Mutating a minibinder against a Deinococcus DUF5666 protein

The target is a DUF5666 domain-containing protein from Deinococcus: MKVRTLLCAALLSLSSGSVQASVPQGMTLKLMHEGVQLVGTLKIARTDELLGVWSSAGRARLLRCEPRCKVVTSIPMPGTLTLGTDARARVVLGGTFKVGQRVGLVFRLKNAQIVSVQATVTR

We start from this minibinder: DEAARLAETYNAIVPLGVHYVRQRPRRNLPRFIRLGEAFQRKFRRLQRYRRQAAAGPTPEVLAAIRRTEAELRRVLDAMLEILREWQDD

The predicted pose of the binder on its target:
Amino acid sequence: MKVRTLLCAALLSLSSGSVQASVPQGMTLKLMHEGVQLVGTLKIARTDELLGVWSSAGRARLLRCEPRCKVVTSIPMPGTLTLGTDARARVVLGGTFKVGQRVGLVFRLKNAQIVSVQATVTR
Amino acid sequence: DEAARLAETYNAIVPLGVHYVRQRPRRNLPRFIRLGEAFQRKFRRLQRYRRQAAAGPTPEVLAAIRRTEAELRRVLDAMLEILREWQDD
């Protein structure tokens, strides 16, 4: 089993017939020394927990900072999660990024949903 | 619209899978592929129920829609568990 690509099996693009696409939640990626930091607000109707973030543009890590940052496996969400440079909870992506680059992100929540957003890299 | 959200999430998950597989051989690749195929089949079923509901909603059709959406979420969840293993590997 050498190299197996997903292209042949999963290339069937899903067409819902719907003209409505999900509206991004207004998230941006602030350029940092060795990657980007996710900035914005993730709004959830109920208490939940962020279990993971994925992107093909770089490896995502969840951080808790008190005040030094540690990698964690989840971030509690008592309703709304605010992410930013001053927040105790942070999401960072490692790698090389350019201002204006559009980055796809996939969020996994414990109770509710898988959420997909697009974020733009900013200074 | 939940069907659009599910399709959009699936369409985001597949390129992530390709990204990881291109780096190196991955455990559970056959299962990841089978889950993707199951998603496609169940999504087509969801679309049929949605067309039925548009023509004439009944409690039975609306329940089938909700049930199928829940099945689709579980399939995506299983695919993301595999992606978590690949990201951490």
């Amino acid at each position: 089993m050498k190299v197996r690509t997903l292209l042949c099996a999963a290339l069937l693009s899903l067409s819902s017939g719907s003209v409505q696409a999900s509206v991004p939640q207004g998230m941006t990626l602030k350029l940092m020394h060795e990657g980007v930091q996710l900035v914005g607000t993730l709004k959830i109707a109920r208490t939940d927990e962020l279990l993971g973030v994925w992107s093909s543009a770089g490896r995502a890590r969840l951080l808790r900072c008190e005040p030094r940052c540690k990698v964690v496996t989840s971030i509690p969400m008592p309703g709304t999660l605010t992410l930013g440079t001053d927040a105790r909870a942070r999401v960072v992506l490692g790698g090389t990024f350019k201002v204006g680059q559009r980055v796809g992100l996939v969020f996994r929540l414990k109770n509710a949903q898988i959420v997909s957003v697009q974020a733009t890299v900013t200074r | 619209d939940e069907a659009a959200r599910l399709a959009e999430t699936y369409n985001a998950i597949v390129p992530l899978g390709v990204h990881y597989v291109r780096q190196r051989p991955r455990r559970n690749l056959p299962r990841f592929i089978r889950l993707g195929e199951a998603f496609q089949r169940k999504f087509r079923r969801l679309q049929r129920y949605r067309r039925q509901a548009a023509a004439g909603p009944t409690p039975e059709v609306l329940a089938a829609i909700r049930r199928t959406e829940a099945e689709l979420r579980r399939v995506l969840d299983a695919m993301l568990e595999i992606l978590r293993e690949w990201q951490d590997d």

Every structure and outcome here is a computed prediction, untested by experiment.

1. We begin with N11R, in the binder's first helix, where N11 only grazes target S13 and L14. The calculation has no preference. Arginine merely brushes L14, so it probably adds little, and we keep the parent sequence.

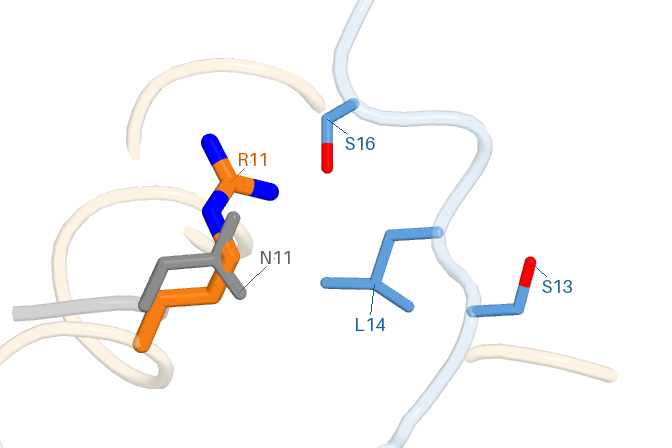
N11R near target S13, L14 and S16, with the old side chain gray, the new one orange and target residues blue. Here and below, any dashes link polar atoms that lie close in one sampled model; the text counts only contacts that most of the models share.

2. Further along that helix, V21A trims a valine in faint contact with target R4. This candidate comes out level with the parent sequence, which stays. Alanine skims target V3 and L7, suggesting that neither side chain carries much load.

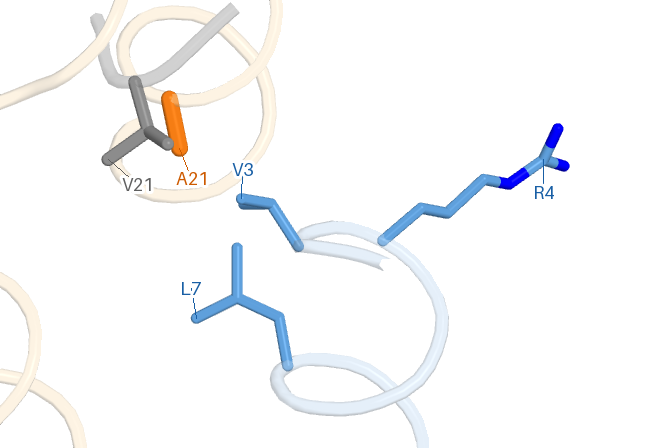
V21A beside target V3, R4 and L7.

3. Now consider F43V/L83Y. In helix 2, F43 rests against target L14 and S16, and in helix 3, L83 meets target W54. The calculation strongly disfavors the pair, and we drop it. No reliable binding arrangement emerges. Valine may leave a gap, or tyrosine may crowd W54, but we cannot separate the two.

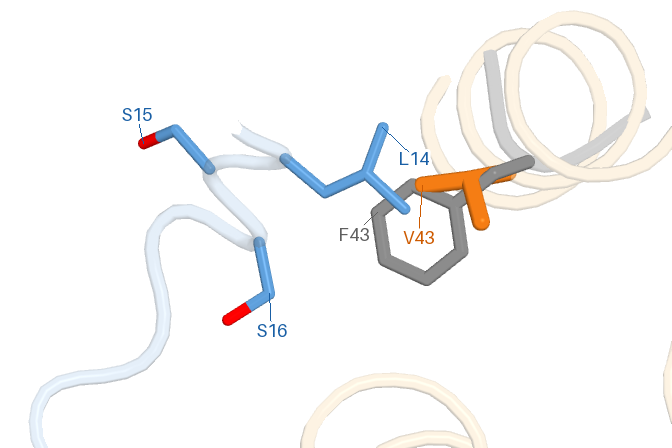
F43V laid onto the parent's pose, with target L14, S15 and S16.

4. E8K reverses a charge in helix 1, where glutamate just reaches target S22. It is neither favored nor disfavored, so E8 stays. Lysine grazes target S116, and binder R5 gains a hydrogen bond to target Q113. Charge seems to matter little at this fringe position.

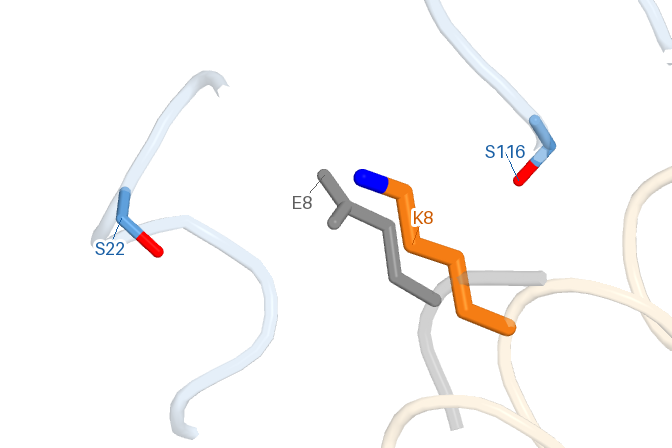
E8K with target S22 and S116.

5. In helix 3, D77 forms a salt bridge with R108, on a target strand, and D77E lengthens that acid by one carbon. The mutation is disfavored and set aside. The binder can no longer be placed with confidence. Since the charge is unchanged, the salt bridge may depend on aspartate's shorter reach.

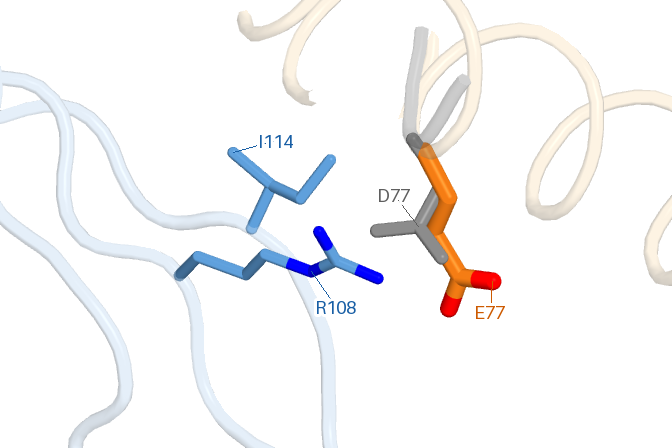
D77E near target R108 and I114.

6. L80M/R84Q alters two neighbors on helix 3. L80 nestles among target W54, R108 and I114, while R84 leans on W54, close to the like charge of R108. The calculation prefers the parent sequence. The candidate's docking is uncertain. Perhaps lost packing outweighs any relief of repulsion, though either mutation could be responsible.

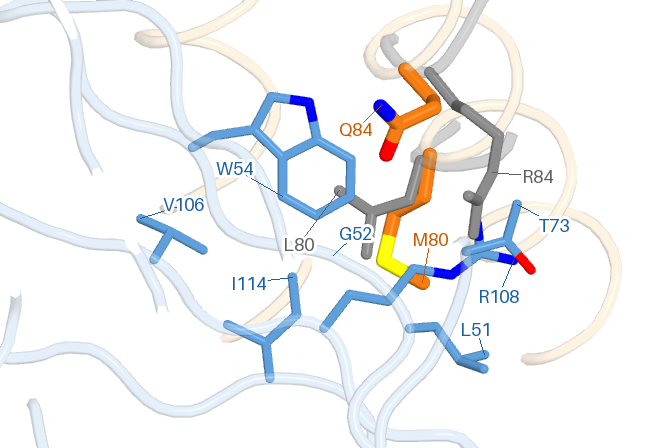
L80M/R84Q among target residues including W54, R108 and I114.

7. R5T shortens an arginine near the start of helix 1 that only brushes target Q113. This candidate is strongly favored and becomes the parent sequence. Threonine settles against Q113, as does binder E2. Binder R73 gains hydrogen bonds to the target backbone at L109 and K110, although binder L76 leaves target I114. The smaller residue plausibly lets both helices seat better against this loop.

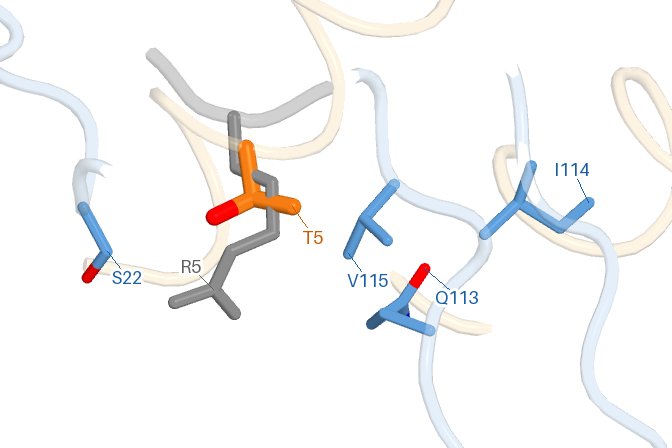
R5T beside target Q113, I114 and V115.

8. Y10F removes the hydroxyl from a helix 1 tyrosine lying against L14, in a target loop. It is heavily disfavored, so tyrosine remains. The prediction yields no dependable complex. The hydroxyl appears to matter, but the contact with L14 does not explain why.

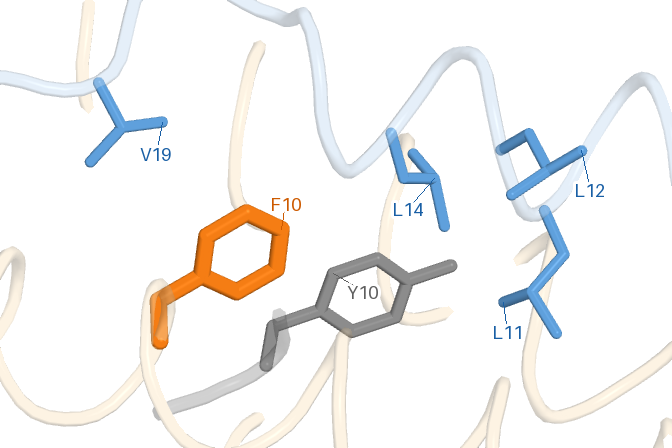
Y10F with target L11, L12 and L14.

9. Next is E2N/D77Y. Binder E2 hydrogen-bonds to target Q113, and D77 pairs with target R108. The calculation comes down hard against this candidate, and we discard it. N2 finds no lasting partner. Y77 touches target R108 and I114 and bonds to the A112 backbone, but the salt bridge is gone, as are binder R73's bonds to target L109 and K110. A need for aspartate would fit D77E too, although the second mutation clouds that inference.

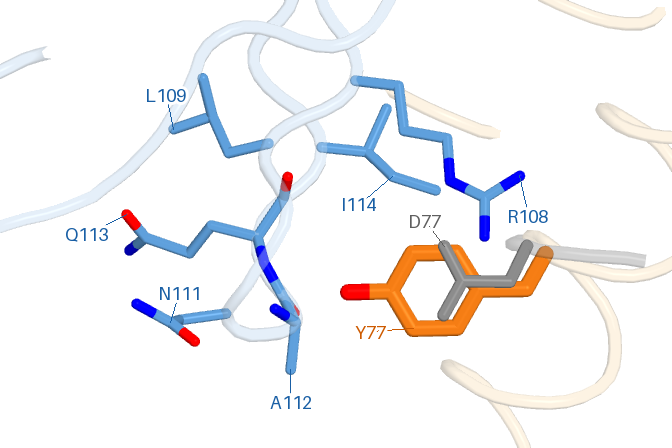
D77Y near target R108, A112 and I114.

10. R73P replaces a helix 3 arginine that hydrogen-bonds to the target backbone from L109 through A112 and lies against I114. The result is strongly disfavored, and we retain arginine. Proline contacts only target Q113, and binder E2 loses its hold there. Proline cannot donate hydrogen bonds and tends to bend helices, and both effects may contribute.

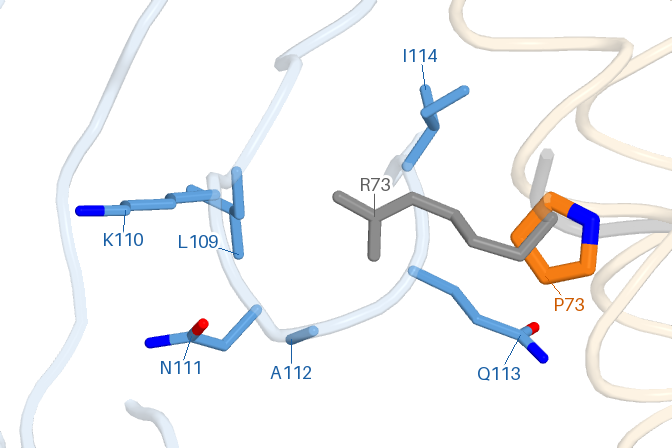
R73P alongside target L109 through I114.

11. E2F/T9Q changes two hydrogen-bonding residues in helix 1: E2 engages target Q113, and T9 the backbone of target I114. The calculation favors the pair, giving us a new parent sequence. F2 only grazes target A112, while Q9 lies against Q113 and I114. The binder shifts, bringing its I13, V18 and Y20 onto target I114, L7 and W54, respectively. That nonpolar contact may outweigh the lost hydrogen bonds, including those from binder R73 to target L109 and K110.

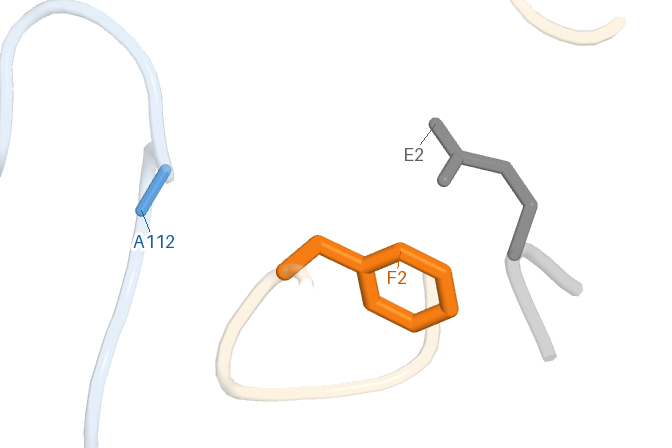
E2F near target A112, with the old binder laid onto the new pose.

12. Q9T restores threonine where glutamine meets target Q113 and I114. The calculation is indifferent, and the parent sequence keeps Q9. Threonine regains its bond to the I114 backbone, and binder F2 and T5 close onto Q113, while the I13 and Y20 contacts fade. Because this candidate holds its ground without glutamine, E2F probably accounts for the preceding gain.

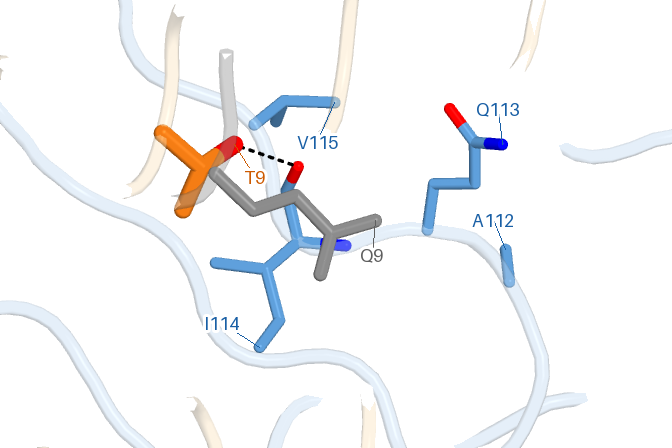
Q9T with target A112 through V115.

13. In Q9M/R22K, we change that same glutamine, against target Q113 and I114, along with R22, which touches target R4 from the far end of helix 1. The combination is disfavored and goes no further. Methionine keeps both partners, but lysine makes no consistent contact, and binder I13 loses target I114. The cost could arise at either end of the helix.

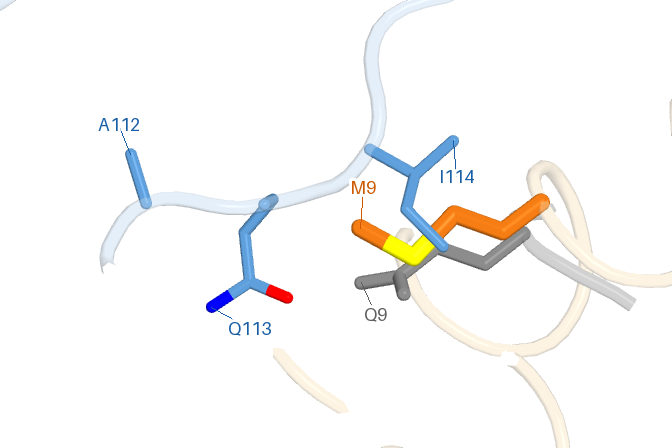
Q9M beside target A112, Q113 and I114.

14. L29M/R73E involves a helix 2 leucine against target V3 and the arginine that now makes a backbone hydrogen bond with target Q113. The parent sequence is favored by a wide margin. Both new residues preserve those contacts, and only binder Q9 slips from Q113, so contacts explain little. An acid might suit the loop's backbone carbonyls poorly, but R73E is not tested alone.

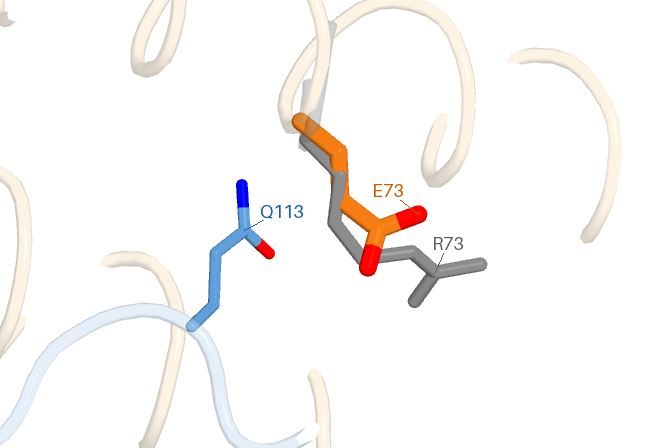
R73E next to target Q113.

15. Take R22D/Q87L. Binder R22 contacts target R4, while Q87, late in helix 3, hydrogen-bonds to the target backbone at V53 and A60 and sits against W54 and R59. Strongly disfavored, this candidate is left behind. Its placement on the target is unresolved. Leucine cannot reproduce the amide's bonds to the strands, a plausible cost, though the short aspartate may also hurt.

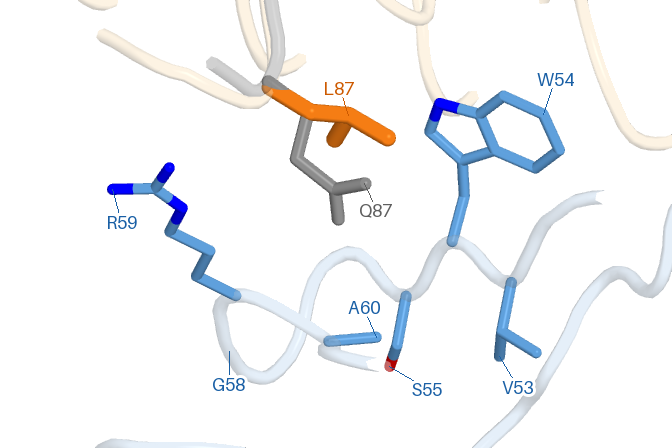
Q87L laid onto the parent's pose, with target V53, W54, R59 and A60.

16. H19T/F32M replaces two rings: H19, in helix 1, against target S56, and F32, in helix 2, against target L7 and L11. The calculation sharply disfavors the change, so both rings stay. Threonine still reaches S56, but methionine has no stable contact, and binder Y20 and L83 let go of target W54. Poorer coverage of both hydrophobic patches is a likely cause, with neither mutation singled out.

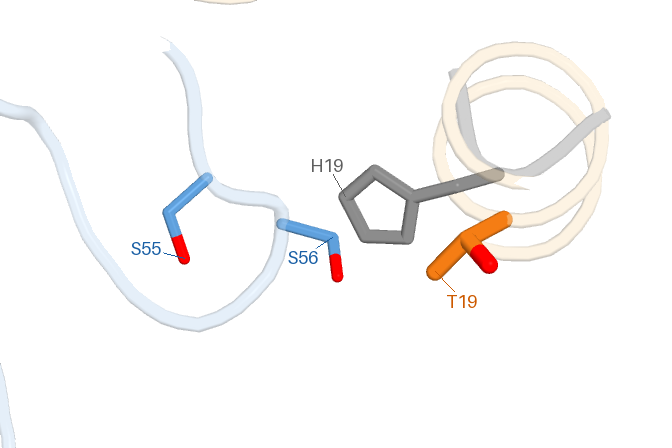
H19T near target S55 and S56.

17. Q9T/L80W revisits Q9, against target Q113 and I114, and L80, among target W54, R108 and I114. The candidate is favored, and we adopt it. T9 now only skims its neighbors, while binder F2 and T5 meet Q113 and binder E8 meets I114. W80 lies against W54 and R108, where a broad ring could suit both an aromatic and a cationic partner. Since Q9T alone makes no clear difference, tryptophan probably supplies the gain.

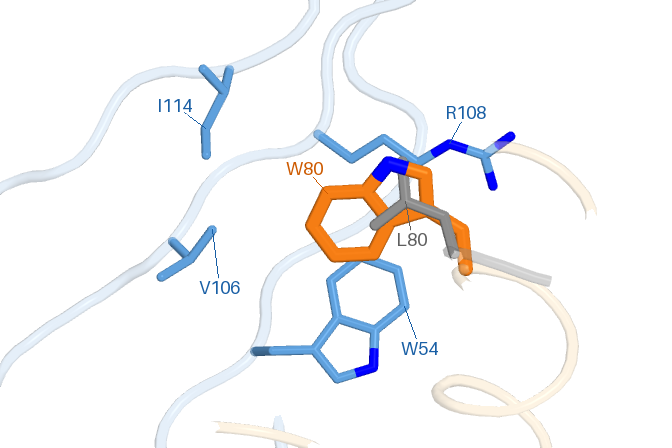
L80W among target W54, V106, R108 and I114.

The best design overall carries E2F/R5T/L80W, is strongly favored over the start, and has a confidently predicted interface: DFAATLAETYNAIVPLGVHYVRQRPRRNLPRFIRLGEAFQRKFRRLQRYRRQAAAGPTPEVLAAIRRTEAELRRVLDAMWEILREWQDD

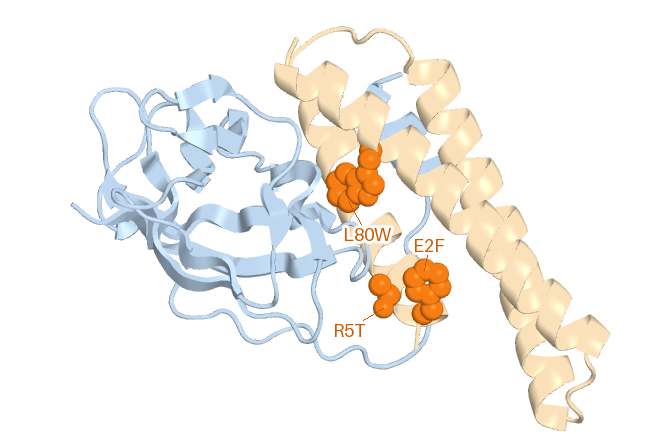
The final complex, with the target pale blue, the binder pale orange and side chains that differ from the start as orange spheres.

So what does this target want? Along its strands, the predictions favor large nonpolar side chains around target W54, supplied by binder L16, Y20, W80 and L83. Polar residues flank them: binder D77 and E81 pair with target R108, binder D88 pairs with target R59, and the binder's Q87 amide bonds to the target backbone.

Near target Q113, they favor phenylalanine at binder position 2, compact threonine at 5, and arginine at 73 to reach the loop backbone. Around target L14, the favored design keeps aromatic Y10, F39 and F43. Binder positions 8, 11 and 21 tolerate the substitutions tried, and 9 accepts threonine or glutamine.

The predictions argue against lengthening D77, removing the Y10 hydroxyl or putting proline at 73. With less certainty, because the mutations come in pairs, they also discourage an acid at 73, a nonpolar residue at 87 and the loss of the rings at 32 or 43.